The target is a DUF4142 domain-containing protein from Cyanobacteriota.

Target sequence: MSKRNIVMTAFIAVGLATSLGYASIAQSPAPTPSPSPEVTPTPAPATSPSPEVTPTPTPATSPSPEVTPTPTPTTSPSPEVTPTPVPTNGNRSSLSQVDREFMVKAAQGGMAEVQYGQIALQRASSSTVRQYAQRMIQEHTKANNELMALAKAKGVNLPKTIGKKNEKLKQRLSQLSGARFDREYMKEAGVKSHEEQAKLFERQVERGQNPDVIAFASKTLPVVQKHLQQAEQLTGDRSESEDRTR

Starting binder sequence: DEDEDEDEEEEEELLQELAIDMLESRRAAKKSGSPEAKRRYKKAKRAYKAAVRGMVNGLPVDEVAEIVSRILQ

Every structure and outcome we discuss is a computed prediction, and none has been measured in the laboratory.

## Variant 1: R27->H

We begin with R27->H, and predicted binding is worse than that of the starting design. R27, in the binder's first helix, hydrogen bonds to both the backbone and the side chain of Q209, in a target loop. Histidine makes no lasting contact, perhaps because it has less reach. The binder also shifts, and its E12 loses a salt bridge to target K219, so the cost may not all be local. We keep the arginine.

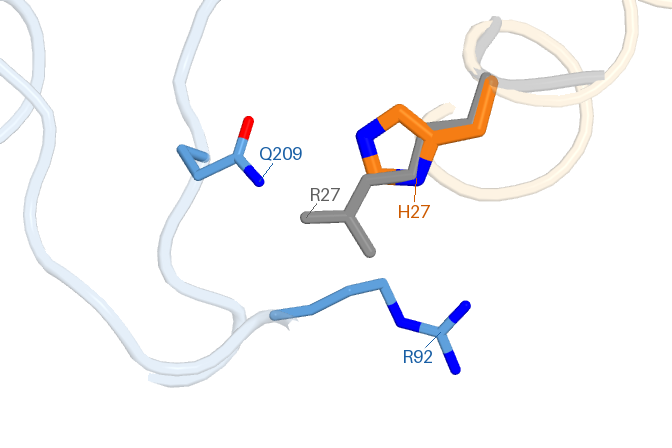
R27->H is shown with the old side chain in gray, the new one in orange, and target residues R92 and Q209 in blue. Throughout, dashed lines are the polar contacts of just the one model drawn; a bond that most other predictions lack is treated as absent in the text.

## Variant 2: E8->I

Judged against the starting design, the E8->I variant's predicted hold on the target is neither firmer nor looser. E8, early in the binder's first helix, forms a salt bridge with target K142, whereas isoleucine finds no regular partner. As the binder resettles, its V52 comes to rest against target L221. Either the salt bridge is worth little or the new contact offsets its loss. E8 stays.

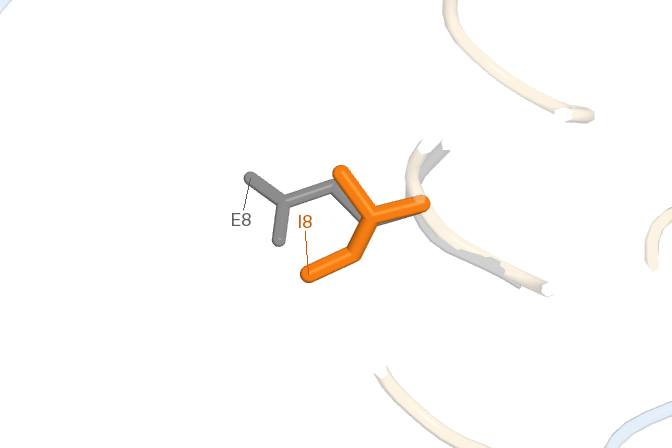
This view shows E8->I, with no target residue near enough to draw.

## Variant 3: K45->M and N57->H

The variant with K45->M and N57->H shows greatly reduced predicted binding. Both positions lie in the binder's second helix, where K45 only grazes target E206 and N57 only grazes target Q229. After the edits, the binder cannot be placed reliably on the target. Such faint contacts do not explain so large a loss, and we cannot say which edit is responsible. Neither goes forward.

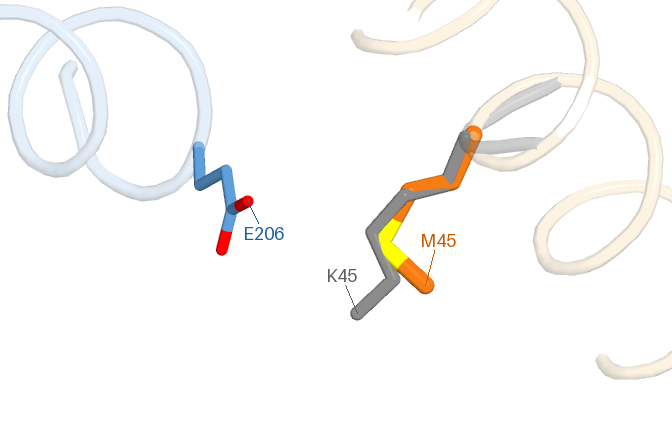
K45->M appears beside target E206.

## Variant 4: V56->T and V61->A

With V56->T and V61->A, the modelled interaction suffers badly. V56, in the binder's second helix, lies against target P222, while V61, in the third, has no regular contact with the target. The variant has no dependable bound arrangement. Threonine brings a hydroxyl to a nonpolar contact, and alanine may weaken the binder's own packing, so either could be at fault. Both valines remain.

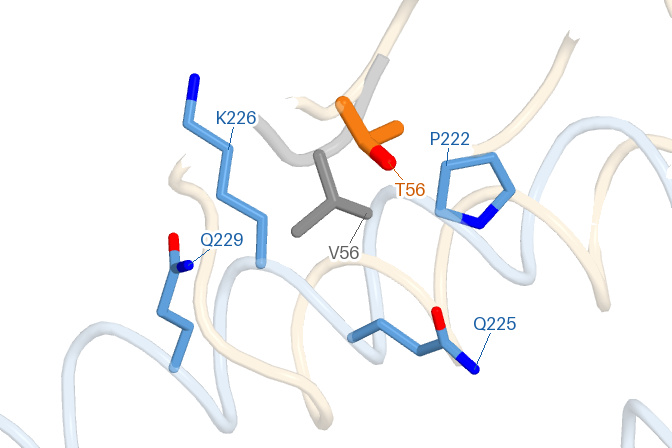
V56->T is drawn with target P222, Q225, K226 and Q229.

## Variant 5: D7->W

For predicted binding, D7->W is inconsequential. This position is near the start of the binder's first helix, and neither the small acid nor the large aromatic ring engages the target, although the binder moves. A bulky side chain presumably adds little without a surface to cover. The starting design is still the best design so far.

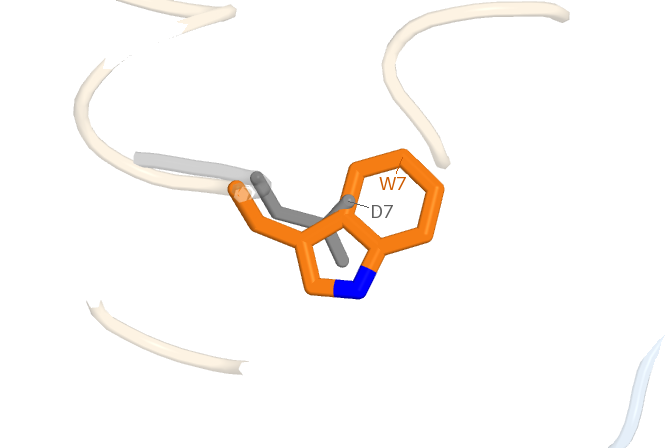
Here is D7->W, with no target residue within drawing range.

## Variant 6: R26->E

Next comes R26->E, which we drop, as it is predicted to bind far worse. From the binder's first helix, R26 hydrogen bonds to the backbone of target E206 and G208 and lies along R207, where a target helix gives way to a loop. Helix ends like this expose carbonyl oxygens that suit a positively charged hydrogen bond donor. Glutamate is negative and cannot donate those bonds, which probably explains why no reliable complex emerges.

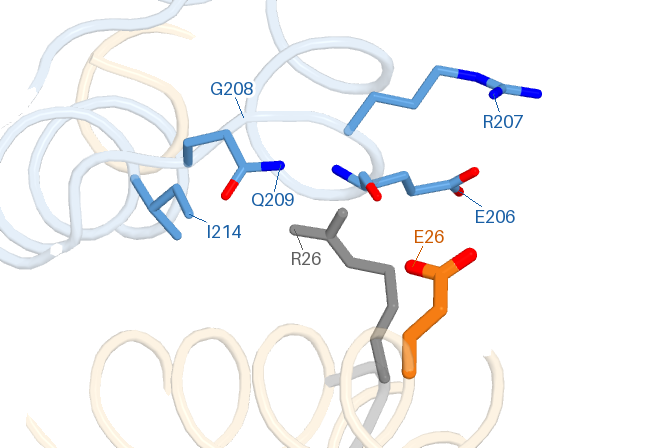
R26->E is seen with target E206, R207, G208, Q209 and I214.

## Variant 7: Q16->R and K31->A

After Q16->R and K31->A, predicted binding is better than that of the best design so far. Both edits are in the binder's first helix. Q16 rests against target A215 and K219, and in the shifted complex R16 keeps only the A215 contact. Binder position 31 makes no lasting contact as either lysine or alanine.

These contacts do not explain the gain. Arginine and alanine both suit helices, which may help, but we cannot credit either edit alone. We carry both forward in the new best design so far.

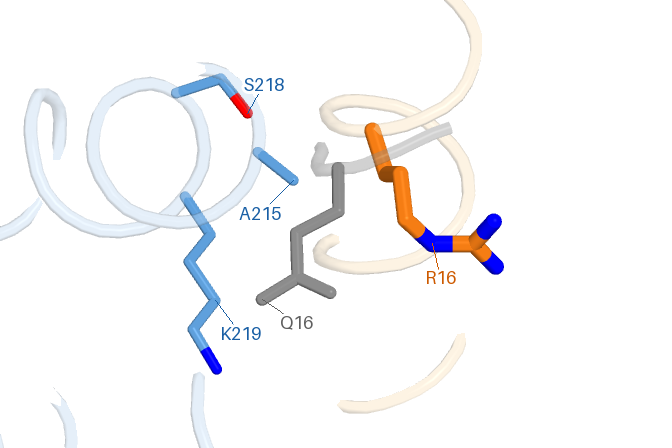
Q16->R is shown alongside target A215, S218 and K219.

## Variant 8: Y48->Q

Set against the best design so far, the Y48->Q variant's computed hold is far looser. Y48, in the binder's second helix, nestles against target V205, S218 and L221 and hydrogen bonds to the S218 backbone. Glutamine still touches and hydrogen bonds to S218, but gives up V205 and L221, suggesting that the ring's broad nonpolar surface matters.

The binder also slides. Its L15, R27 and V56 lose their links to target P222, the Q209 backbone and K226, respectively. New contacts from binder A19 to target I214 and from binder L23 to target Q209 evidently do not compensate. We retain Y48.

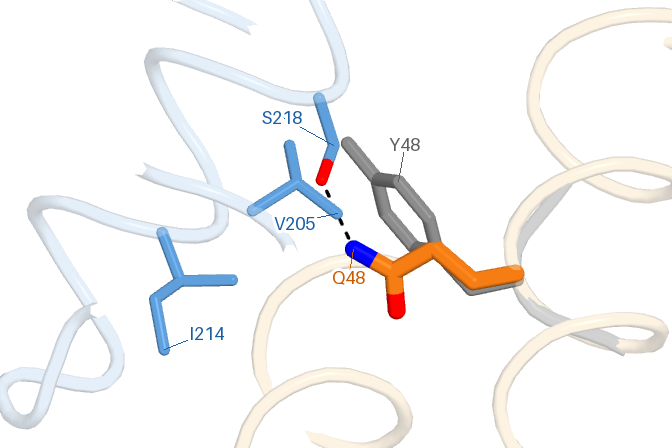
Y48->Q appears with target V205, I214 and S218.

## Variant 9: D5->E

The D5->E variant shows essentially unchanged binding in the prediction. The edit lengthens a side chain in the binder's acidic opening stretch while preserving its charge. The binder's placement changes, but neither residue holds a contact with the target, which fits the neutral result. We stay with D5.

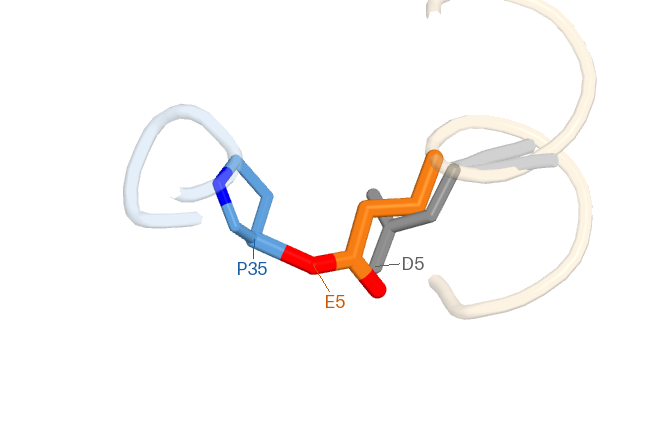
D5->E is drawn with target P35.

## Variant 10: D5->E and E11->K

When D5->E comes with E11->K, the predicted interaction is again unaffected. Neither first-helix position engages the target steadily, before or after. The binder shifts and its V56 parts from target K226, at no evident cost. Since D5->E alone is neutral, the charge reversal at binder position 11 appears to be tolerated too. Neither edit is kept.

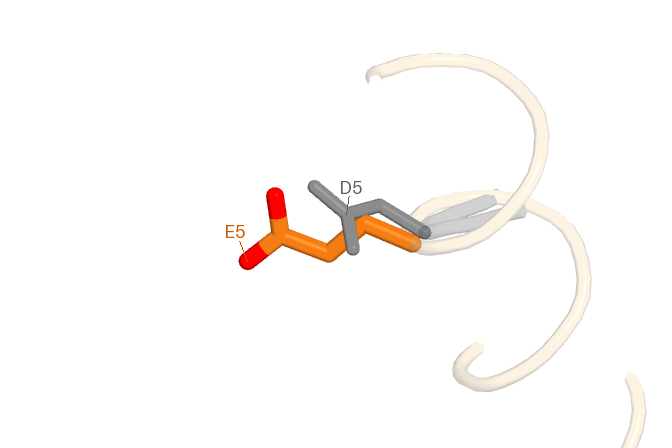
This close-up shows D5->E, with no target residue close enough to include.

## Variant 11: A19->G

For predicted binding to the target, A19->G is beneficial. A19, in the binder's first helix, brushes target V205, I214 and S218, and glycine brushes only I214 and S218. As the binder resettles, its R16 comes to lie against target K219. That brings positive charges close together, and binder E12 likewise approaches the similarly charged target E146.

Glycine usually destabilizes a helix, and like charges repel, so the gain is not obvious from the chemistry. One possibility is that removing the methyl group lets the helix seat more comfortably. G19 joins R16 and A31 in the best design so far.

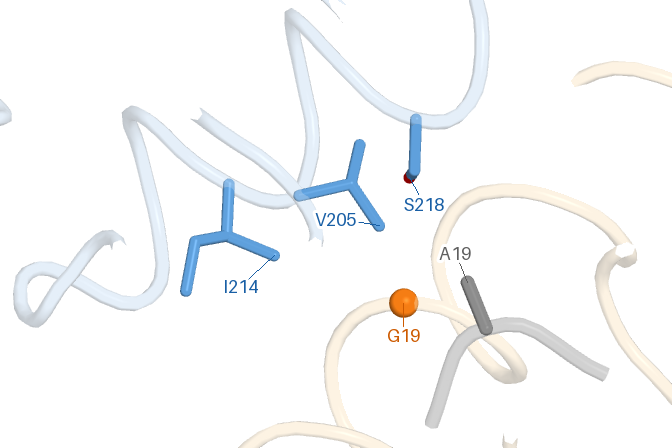
A19->G is shown with target V205, I214 and S218.

## Variant 12: R16->M and A65->E

The variant with R16->M and A65->E brings no predicted gain and no loss. Like arginine, methionine at binder position 16 lies against target A215 and K219, but it puts no positive charge beside the lysine. Position 65, in the binder's third helix, stays out of the interface. Meanwhile, the backbone of binder L15 loses a hydrogen bond to target S218. These effects may cancel, and position 16 does not seem to need a charge. We adopt neither edit.

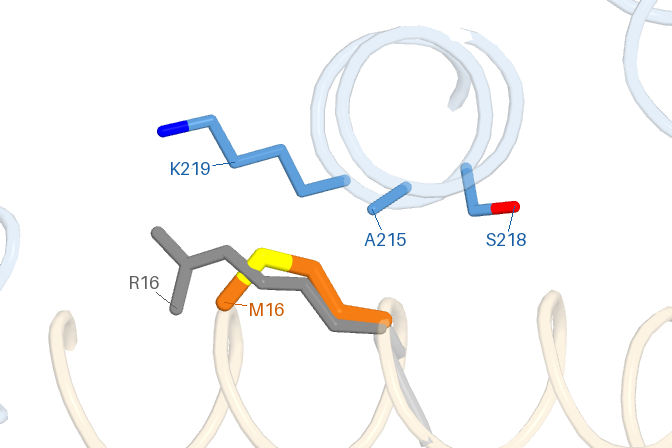
R16->M is seen next to target A215, S218 and K219.

## Variant 13: L15->V and I20->N

After L15->V and I20->N, predicted binding is far worse than that of the best design so far. In the binder's first helix, L15 fits against target K219 and P222 and hydrogen bonds through its backbone to S218. Binder I20 skims target P211, I214 and A215.

The variant yields no trustworthy placement. Valine is shorter than leucine and less suited to a helix, while asparagine puts a polar group beside a nonpolar patch. Either could do the damage, and both are discarded.

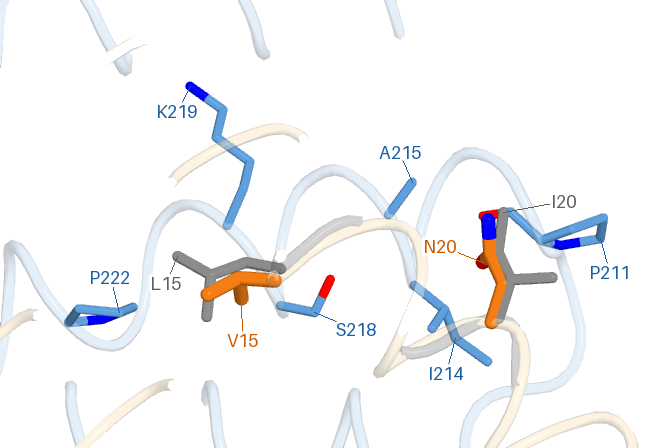
L15->V and I20->N appear with target P211, I214, A215, S218, K219 and P222.

## Variant 14: E4->P and K49->R

With E4->P and K49->R, the modelled hold is neither firmer nor looser than that of the best design so far. Binder position 4 has no lasting target contact either way, and proline is probably tolerable so near the start of a helix. In the binder's second helix, R49 forms the same salt bridge to target E206 as K49, so either positive side chain seems to serve. We leave both positions as they were.

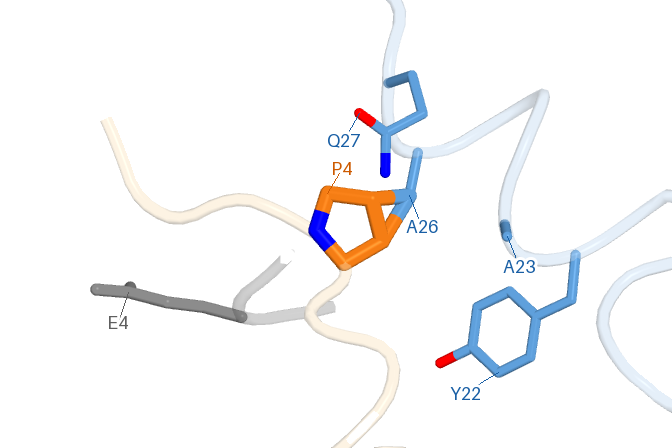
E4->P is drawn with target Y22, A23, A26 and Q27.

## Variant 15: R26->F

The R26->F variant shows sharply reduced predicted binding, and its position on the target becomes uncertain. Phenylalanine offers bulk, but it cannot reproduce the arginine's hydrogen bonds to the backbone of target E206 and G208. Since an acid and an aromatic ring both fare badly here, this site probably needs a long, positively charged hydrogen bond donor. The binder keeps R26.

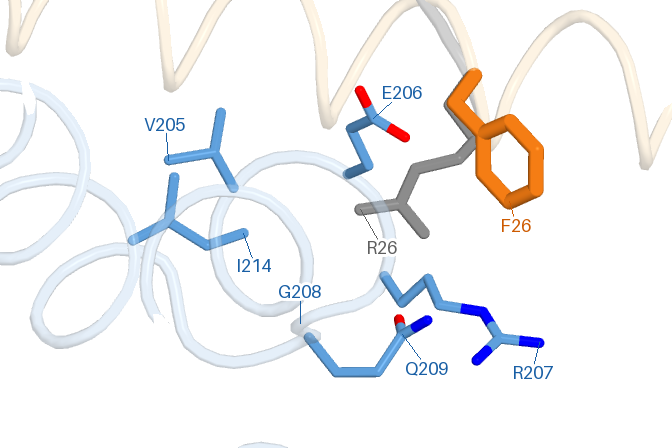
R26->F is shown among target V205, E206, R207, G208, Q209 and I214.

## Variant 16: E8->K and R27->N

With E8->K and R27->N, the computed interaction is essentially unaffected. Binder position 8 trades its salt bridge with target K142 for a place near the like-charged K226. Binder position 27 loses its hydrogen bond to the backbone of target Q209 and now only grazes that residue.

The contacts alone would suggest a loss. The result agrees with E8->I, however, and it qualifies R27->H: arginine is not indispensable there, at least in this background. Neither edit goes forward.

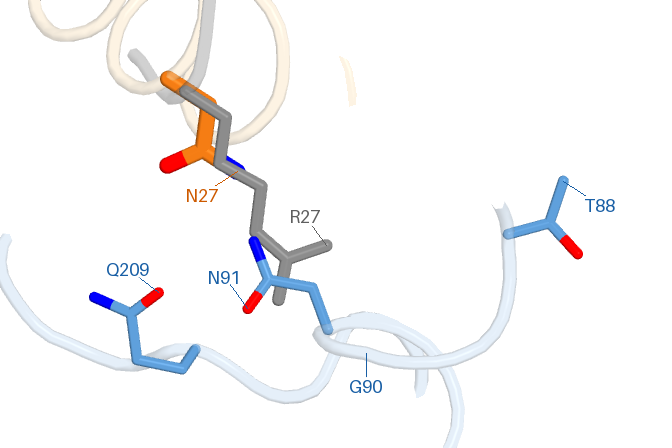
R27->N appears with target T88, G90, N91 and Q209.

## Variant 17: M22->Q

For predicted binding, M22->Q makes little difference. M22, in the binder's first helix, leans on target V205 and E206, and the more polar glutamine touches them only lightly. The binder shifts, and its L15 backbone again loses the hydrogen bond to target S218. Neither that bond nor the methionine's close fit seems decisive. We keep M22.

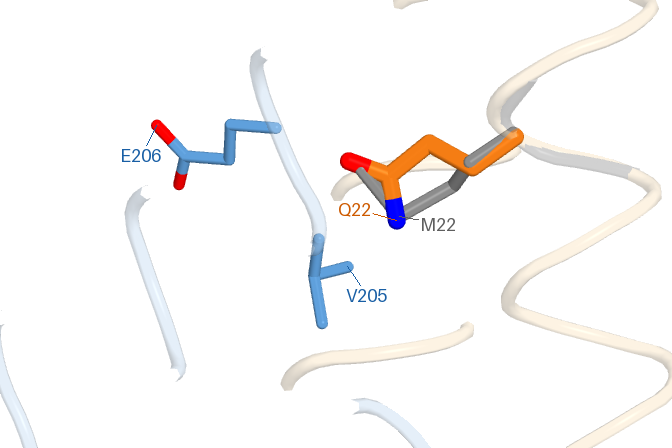
M22->Q is seen beside target V205 and E206.

## What the target wants

The best design overall carries Q16->R, A19->G and K31->A. It is predicted to bind better than the starting design, and its interface is modelled with confidence.

Final binder sequence: DEDEDEDEEEEEELLRELGIDMLESRRAAKASGSPEAKRRYKKAKRAYKAAVRGMVNGLPVDEVAEIVSRILQ

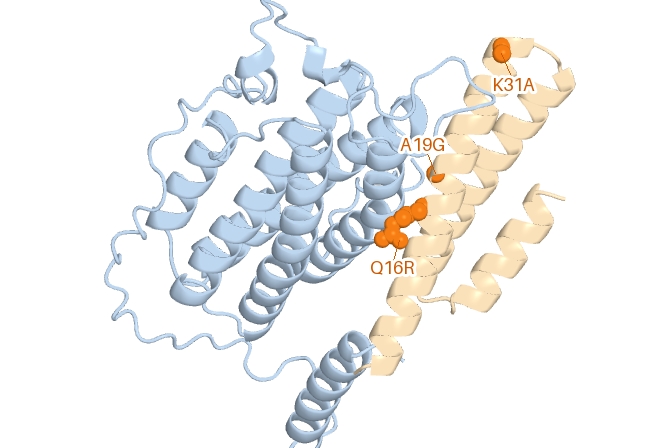
The whole final complex shows the target in pale blue and the binder in pale orange, with orange spheres marking the side chains that differ from the start.

The predictions favor a binder whose first two helices cover the target from V205 to K226. The clearest requirements are arginine at binder position 26, donating hydrogen bonds to the backbone of target E206 and G208, and tyrosine at 48, spanning target V205, S218 and L221.

Around these, the predictions favor nonpolar side chains. Binder L15, V52 and V56 gather around target P222, and binder L23 covers target P211 and I214, with the binder's I20 nearby. The support for L15, I20 and V56 comes from paired edits, and that for L23 and V52 from contacts alone. Glycine does better than alanine at binder position 19. Long side chains, arginine or methionine, suit position 16, and either lysine or arginine at 49 pairs with target E206.

There is more freedom at binder positions 4, 5, 7, 8, 11, 22 and 65, although no edit there brings a predicted gain. The predictions argue against an acid or an aromatic ring at 26, glutamine at 48 and histidine at 27. They also disfavor the pairs that shrink or add polarity to the binder's nonpolar residues, L15->V with I20->N and V56->T with V61->A. Finally, avoid K45->M with N57->H, a pair that shows how residues with only faint target contacts can still be costly to change.